# Mutating a minibinder against Bll1697

The target is the Bll1697 protein from Bradyrhizobium.

Target sequence: MSDEPDLESRVVAAIRHYRAALDVAENLEREDACAHRALTSTLLDLERALRGEAAPHLNNNLFETGSTAVARSDKTWADLVEATARLDSARRTLAALERQLGYLPKVSRGADHK

Starting binder sequence: NEELRRFLERTIEELKEARREFDNINSEEVDTKIMAIAHQAAFDIRYLYTKYGEDPEFRRMAGEIFGQILELLDLRKARQSRRLRR

Folding the sequences together gives this model.
């Protein structure tokens, strides 16, 4: 009758959205950790090369690797922050719908008596 | 080279100020500011390396700057991760 999905269908859709958002956030959390470790490893190498008795040229590859690692870390962090915000929104939507479901009696929304 | 020394000393002081702000203010705004400071300092050192890369004083001070950047980024990451897990 109504074009609007019923409450239980909206709960199922909200569960699917929450799980998808969780998968994205968990993947980005791992990618962000990897990007951070690559960045800190490169910075440590640069620090050691700069402080030590290095050849007249620091390895230009270290500086380029560092620049790439900074950019990667910035992007993965920004993506993770956005994914976390989407996950929080999906969680709140699901929680609100589950509360509505808990308040409704176990009968259809339409009221027919026999 | 006094101009170079002054610039590197200012960069070290900026990183120390960022560390004090980080220790006193637990916010995403401060965490983002630290990343911006680290980016600028790393970019400046890379540029200066093309001119002064064999200068022992430059290498010593640039090494200190990267050491402070590394420490700041590790502390920032740990704090951000704790915030996200809540």
């Amino acid at each position: 009758m109504s074009d609007e999905p019923d409450l239980e269908s909206r709960v199922v859709a909200a569960i699917r959205h929450y799980r998808a958002a969780l998968d994205v956030a968990e993947n980005l959390e791992r990618e962000d950790a990897c990007a951070h470790r690559a960045l800190t490893s490169t910075l440590l190498d640069l620090e050691r090369a700069l402080r030590g008795e290095a050849a007249p040229h620091l390895n230009n590859n270290l500086f380029e690797t560092g620049s790439t690692a900074v950019a990667r870390s910035d992007k993965t962090w920004a993506d993770l922050v956005e994914a976390t915000a989407r996950l929080d929104s999906a969680r709140r939507t699901l929680a609100a719908l589950e509360r509505q479901l808990g308040y409704l009696p176990k009968v259809s929304r339409g009221a027919d008596h026999k | 080279n006094e101009e170079l020394r002054r610039f590197l000393e200012r960069t070290i002081e900026e990183l120390k100020e960022a560390r004090r702000e980080f220790d006193n203010i637990n916010s995403e705004e401060v965490d983002t500011k630290i990343m911006a400071i680290a980016h600028q300092a790393a970019f400046d050192i890379r540029y200066l390396y093309t001119k002064y890369g064999e200068d022992p004083e430059f290498r010593r001070m640039a090494g200190e700057i990267f050491g402070q950047i590394l420490e700041l980024l590790d502390l920032r990451k740990a704090r951000q991760s704790r915030r996200l897990r809540r």

All structures and binding outcomes here are computed predictions, and none has been measured.

## Step 1: Y49I/Q80Y

The binder bearing Y49I/Q80Y is predicted to engage the target far less tightly than the starting design, which remains the current lead. Binder Tyr49 originally rests against target Leu58 and Phe63, and binder Gln80 against target Trp77. The variant cannot be placed reliably on the target, so its contacts are unknown. Isoleucine may lack the reach at 49, or tyrosine may crowd position 80.

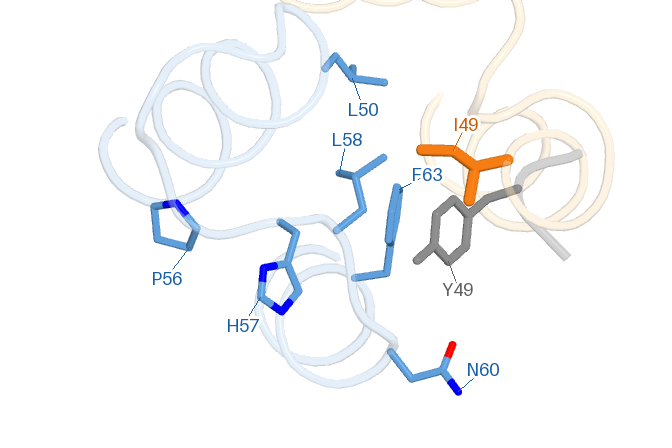
Y49I near target Leu58 and Phe63, with the old side chain gray, the new one orange and target residues blue. Dashes in these pictures mark polar contacts in a single prediction; a bond that most other predictions lack is treated as absent in the text.

## Step 2: R46Q/E54Y

In this binder, R46Q/E54Y sharply reduces predicted binding. In the lead, Arg46 lies against target Phe63 and forms a salt bridge with Glu64, while binder loop residue Glu54 has no stable contact. No dependable arrangement emerges for the variant. Glutamine offers neither a charge nor a large nonpolar surface, which may matter, but its effect is not isolated.

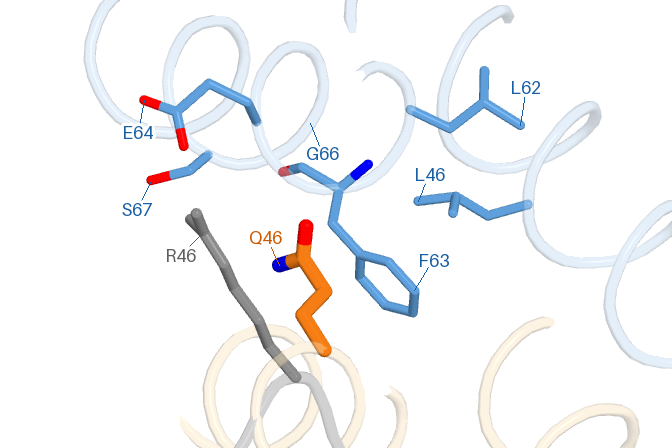
R46Q overlaid on the lead's pose, near target Phe63 and Glu64.

## Step 3: G63N/L73T

Once G63N/L73T is made, the modelled interaction is severely undermined. On the binder's third helix, Gly63 only grazes target Glu47, Leu50 and Arg51, and binder Leu73 meets target Leu39. The variant's placement is uncertain. Both new side chains are polar and plausibly make poor partners for those target leucines.

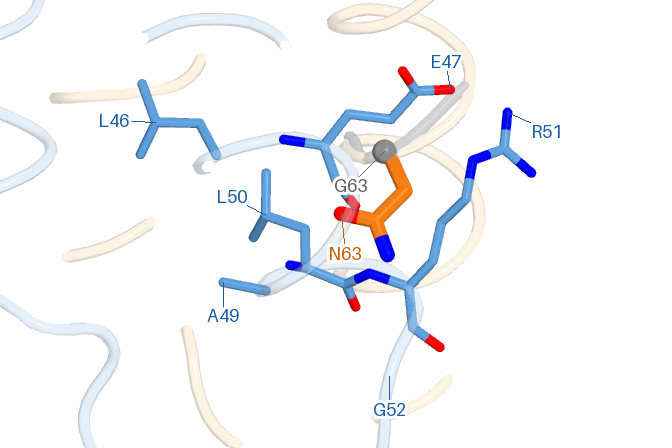
G63N superimposed on the lead's pose, beside target Glu47, Leu50 and Arg51.

## Step 4: A62I/F66W

The binder bearing A62I/F66W is expected to hold the target less tightly than the current lead does. Binder Ile62 keeps alanine's contact with target Leu50. Binder Trp66 retains target Leu43, Leu46 and Glu47 but loses Leu50 and Phe63. Gains elsewhere, including a salt bridge from binder Lys77 to target Glu29, do not compensate. Enlarging both residues may overfill this patch.

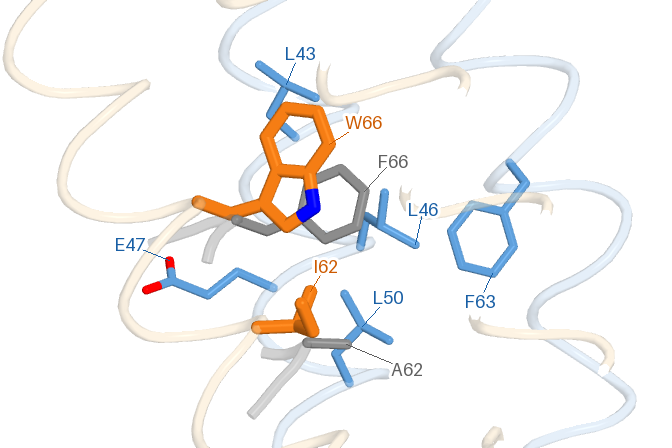
A62I/F66W with target Leu43, Leu46, Leu50 and Phe63.

## Step 5: R59W/L70K

Here R59W/L70K greatly reduces computed binding. The lead's Arg59 leans on target Leu50, and its Leu70 on target Thr40 and Leu44. With no trustworthy pose for the variant, we can only infer a cause: lysine may bring a charge into nonpolar packing, or tryptophan may be too bulky.

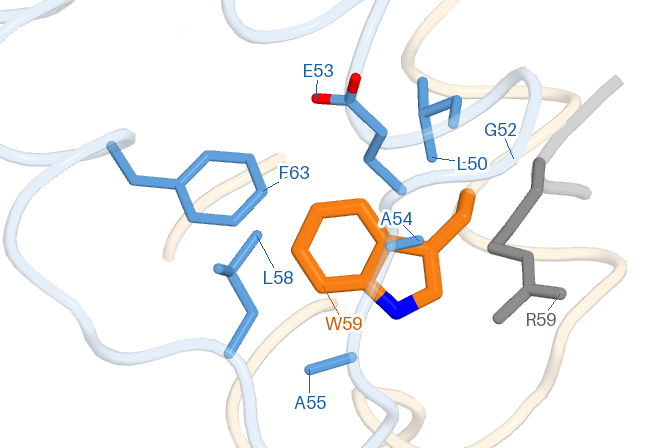
R59W near target Leu50, Leu58 and Phe63.

## Step 6: E54R/G67Y

With E54R/G67Y in place, the predicted interaction is badly weakened. Neither original binder residue offers much contact: Glu54 has no steady partner, and Gly67 just brushes target Glu47. The variant has no well-defined placement. Perhaps a tyrosine ring cannot fit where glycine sat, although the charge reversal in the loop could also contribute.

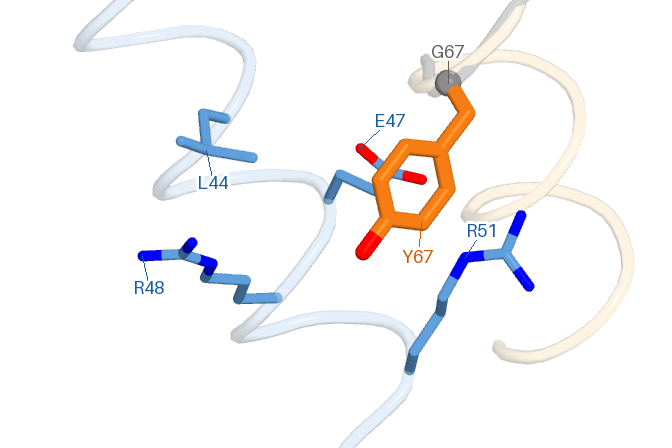
G67Y laid onto the lead's pose, near target Leu44, Glu47 and Arg51.

## Step 7: R60E/F66W

The binder bearing R60E/F66W is predicted to bind far less tightly than the current lead. Binder Arg60 originally skims target Leu50, while Phe66 sits among the target's leucines. The new contacts cannot be assigned. Tryptophan at 66 also accompanies the loss in step 4, which makes it a suspect, but it is never tested alone.

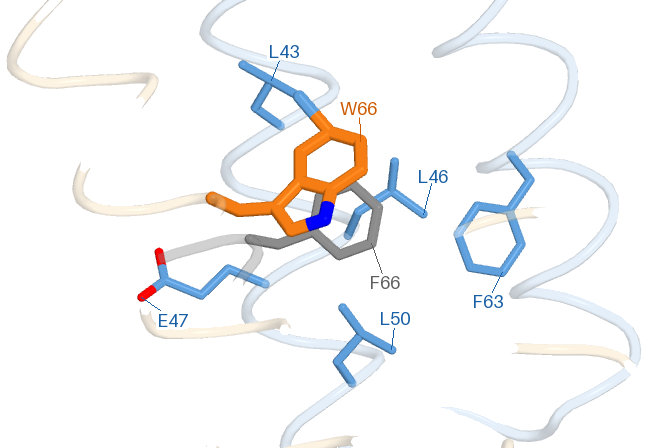
F66W among target Leu43, Leu46, Glu47 and Leu50.

## Step 8: Y49M/D74Y

In this binder, Y49M/D74Y strongly reduces modelled binding, so the starting design is still the lead. The mutations replace the binder ring that meets target Leu58 and Phe63, and the aspartate that hydrogen-bonds to target His36. Losing either could be costly, but the variant's pose is too uncertain to tell.

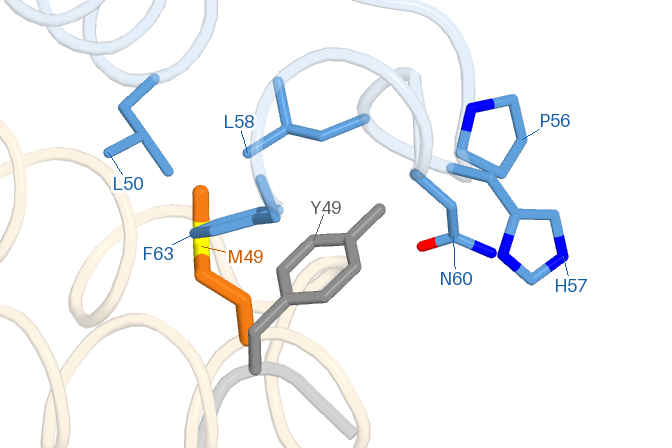
Y49M overlaid on the lead's pose, near target Leu58 and Phe63.

## Step 9: G63L/F66V

Once G63L/F66V is made, the predicted interaction is greatly strengthened, and this variant becomes the current lead. Binder Leu63 settles against target Glu47, Leu50 and Arg51, which glycine scarcely reached. The smaller binder Val66 keeps target Leu43, Leu46 and Glu47 while releasing Leu50 and Phe63.

The binder also shifts. On its second helix, Met35, His39 and Ile45 gain contacts with target Trp77, Ser73 and Leu46, respectively. Among the losses is the salt bridge from binder Arg46 to target Glu64. Moving nonpolar bulk one helical turn along may let the helices seat better, though neither mutation can be credited alone.

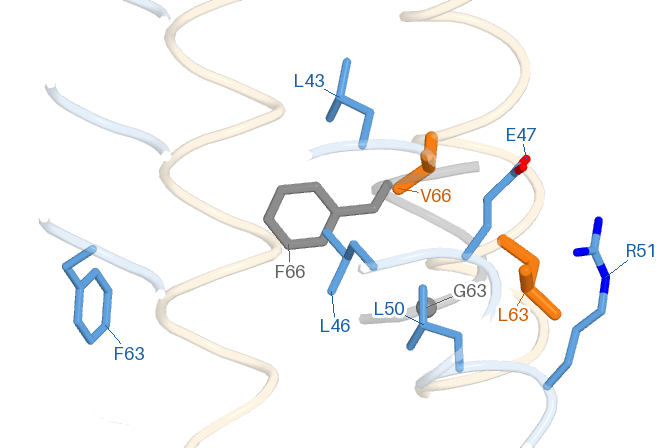
G63L/F66V with target Leu43, Leu46, Glu47, Leu50 and Arg51.

## Step 10: R46F/R76L

The binder bearing R46F/R76L is predicted to engage the target more tightly than the current lead, and both mutations are carried forward. In the shifted pose, binder Arg46 hydrogen-bonds to target Thr42 and touches Phe63 and Gly66. Phenylalanine gives up the hydrogen bond but keeps these neighbours and adds target Leu43 and Leu46, a largely nonpolar patch that probably suits a ring.

Binder Leu76 stays against target Trp77 but loses arginine's salt bridge to target Asp32, which now pairs with binder Lys77. Binder Arg86 also gains a salt bridge to target Asp88. Each mutation's share of the gain is unknown.

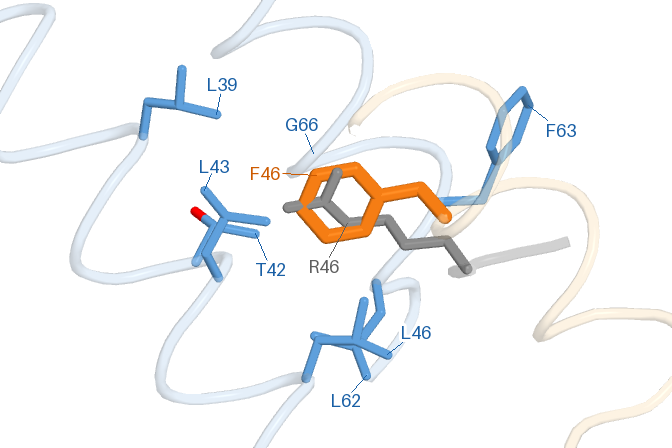
R46F beside target Thr42, Leu43, Leu46, Phe63 and Gly66.

## Step 11: E28P/K77T

In this binder, E28P/K77T hardly alters predicted binding, and the lead stands. Binder Pro28 makes only slight contact with target Val81, where glutamate rested. Binder Thr77 keeps target His36 but loses Ala33 and the salt bridge to Asp32, suggesting that this charge pair is dispensable.

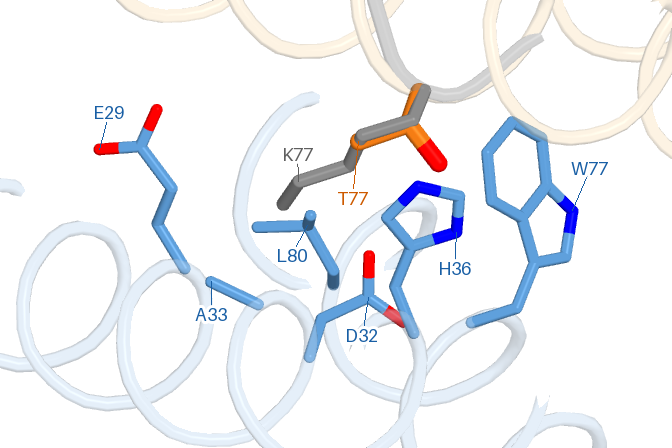
K77T near target Asp32, Ala33 and His36.

## Step 12: F43Y/R86Q

After F43Y/R86Q, the computed interaction is essentially preserved, and the lead is unchanged. Binder Tyr43 meets target Phe63 and Ser67 just as phenylalanine does, so the hydroxyl seems to add little. At the binder's C-terminus, Gln86 trades the salt bridge with target Asp88 for a backbone hydrogen bond with target Arg91.

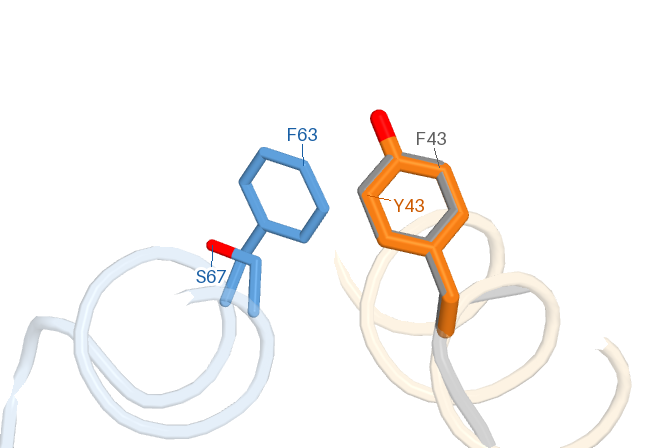
F43Y with target Phe63 and Ser67.

## Step 13: D74N/S81Y

The binder bearing D74N/S81Y is expected to bind about as tightly as the current lead, and is not kept. Binder Asn74 preserves the hydrogen bond to target His36, so a charge appears unnecessary there. Binder Ser81 hydrogen-bonds to target Glu29; tyrosine instead lies against target Glu29 and Leu80 and hydrogen-bonds to Asp32 and the Ala33 backbone. These added contacts bring no evident benefit.

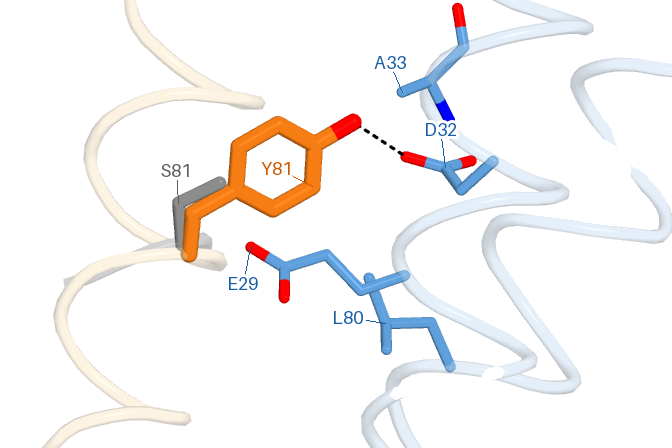
S81Y among target Glu29, Asp32, Ala33 and Leu80.

## Step 14: F46I/S81A

Here F46I/S81A leaves modelled binding much the same, and the lead stays. Binder Ile46 keeps target Phe63 and Gly66 and adds Leu62, but loses Thr42, Leu43 and Leu46. Binder Ala81 cannot make serine's hydrogen bond to target Glu29. Position 46 thus seems to accept an aliphatic side chain as well as an aromatic one.

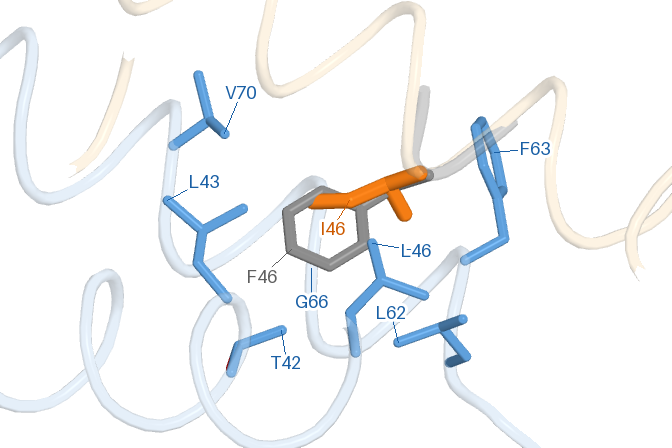
F46I near target Leu46, Leu62, Phe63 and Gly66.

## Step 15: Y47S/R86K

Once Y47S/R86K is made, the predicted interaction remains close to that of the lead, which is retained. Binder Ser47 still touches target Phe63 despite losing the ring. Binder Lys86 supplies the same positive charge as arginine and keeps the salt bridge to target Asp88.

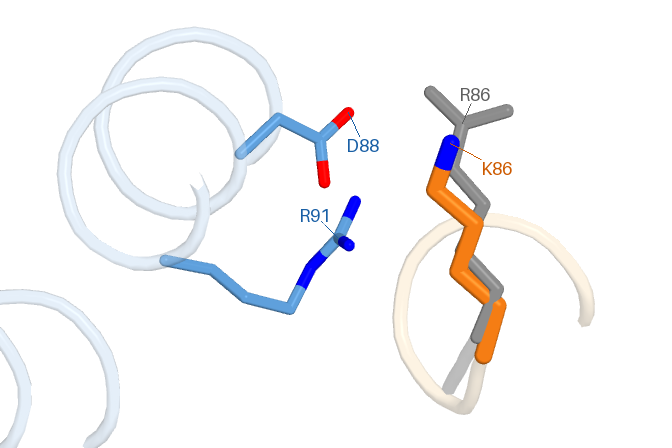
R86K with target Asp88 and Arg91.

## Step 16: T32N/R86Q

The binder bearing T32N/R86Q roughly matches the current lead in computed binding and does not replace it. Binder Asn32 maintains threonine's hydrogen bond to target Trp77 and also reaches target Val81. Binder Gln86 again exchanges target Asp88 for a backbone hydrogen bond with Arg91, suggesting a tolerant terminus.

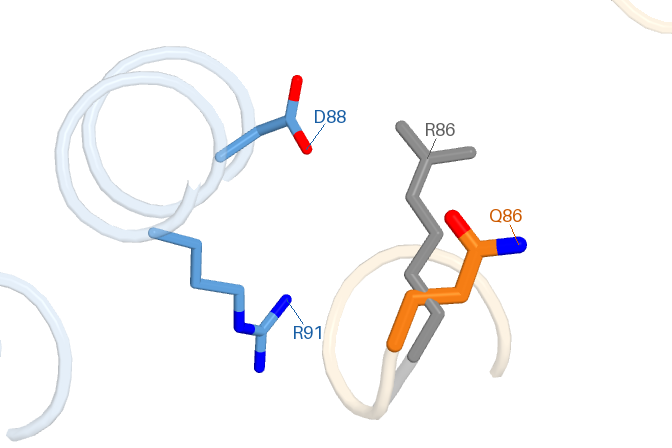
R86Q beside target Asp88 and Arg91.

## Step 17: Y47F/Y49M

In this binder, Y47F/Y49M makes little difference to predicted binding, and neither mutation is kept. Binder Phe47 stays on target Phe63. Binder Met49 retains tyrosine's contacts with target Leu46, Ala49 and Leu50, losing Leu62, so a flexible nonpolar chain appears sufficient. This casts suspicion on D74Y in step 8, although the pose has changed since then.

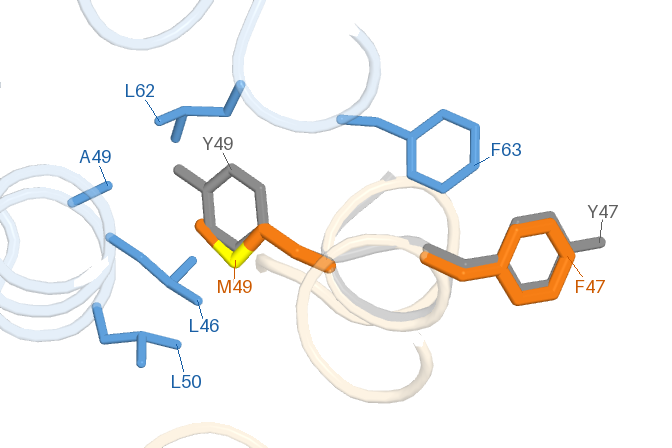
Y47F/Y49M with target Leu46, Ala49, Leu50, Leu62 and Phe63.

## The final design

The best design overall is the lead from step 10, carrying R46F/G63L/F66V/R76L. It is predicted to bind far better than the start, with a confidently modelled interface.

Final sequence: NEELRRFLERTIEELKEARREFDNINSEEVDTKIMAIAHQAAFDIFYLYTKYGEDPEFRRMALEIVGQILELLDLLKARQSRRLRR

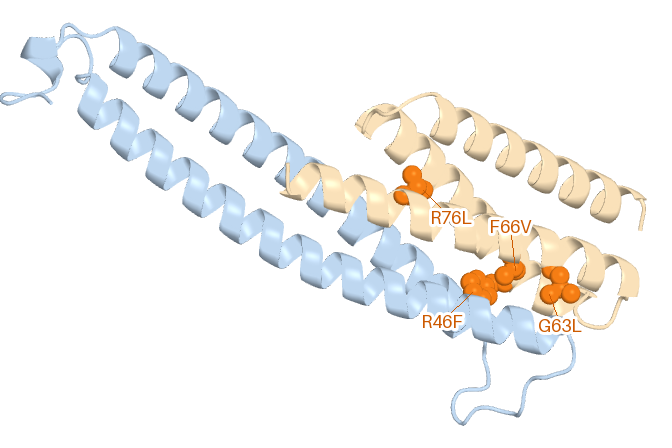
The final complex, with the target pale blue, the binder pale orange and the R46F/G63L/F66V/R76L side chains as orange spheres.

## What this target wants from a binder

The predictions favor a well-fitted nonpolar face against target Leu43, Leu46, Leu50 and Phe63. On the binder, that means leucine at 63 paired with valine at 66, phenylalanine or isoleucine at 46, and tyrosine or methionine at 49 in the final pose. Binder Leu70 and Leu73 extend this face toward target Thr40 and Leu39, while binder Met35, Leu76 and Gln80 gather around target Trp77.

Polar positions appear more accommodating. Aspartate or asparagine at binder position 74 serves target His36, and threonine or asparagine at binder position 32 serves target Trp77. Binder positions 77, 81 and 86 tolerate the substitutions tried.

The predictions disfavor variants with large aromatics at binder positions 59, 66, 67, 74 or 80, or with polar replacements at 63, 70 or 73. These cautions are tentative, since each comes from paired mutations in the starting design.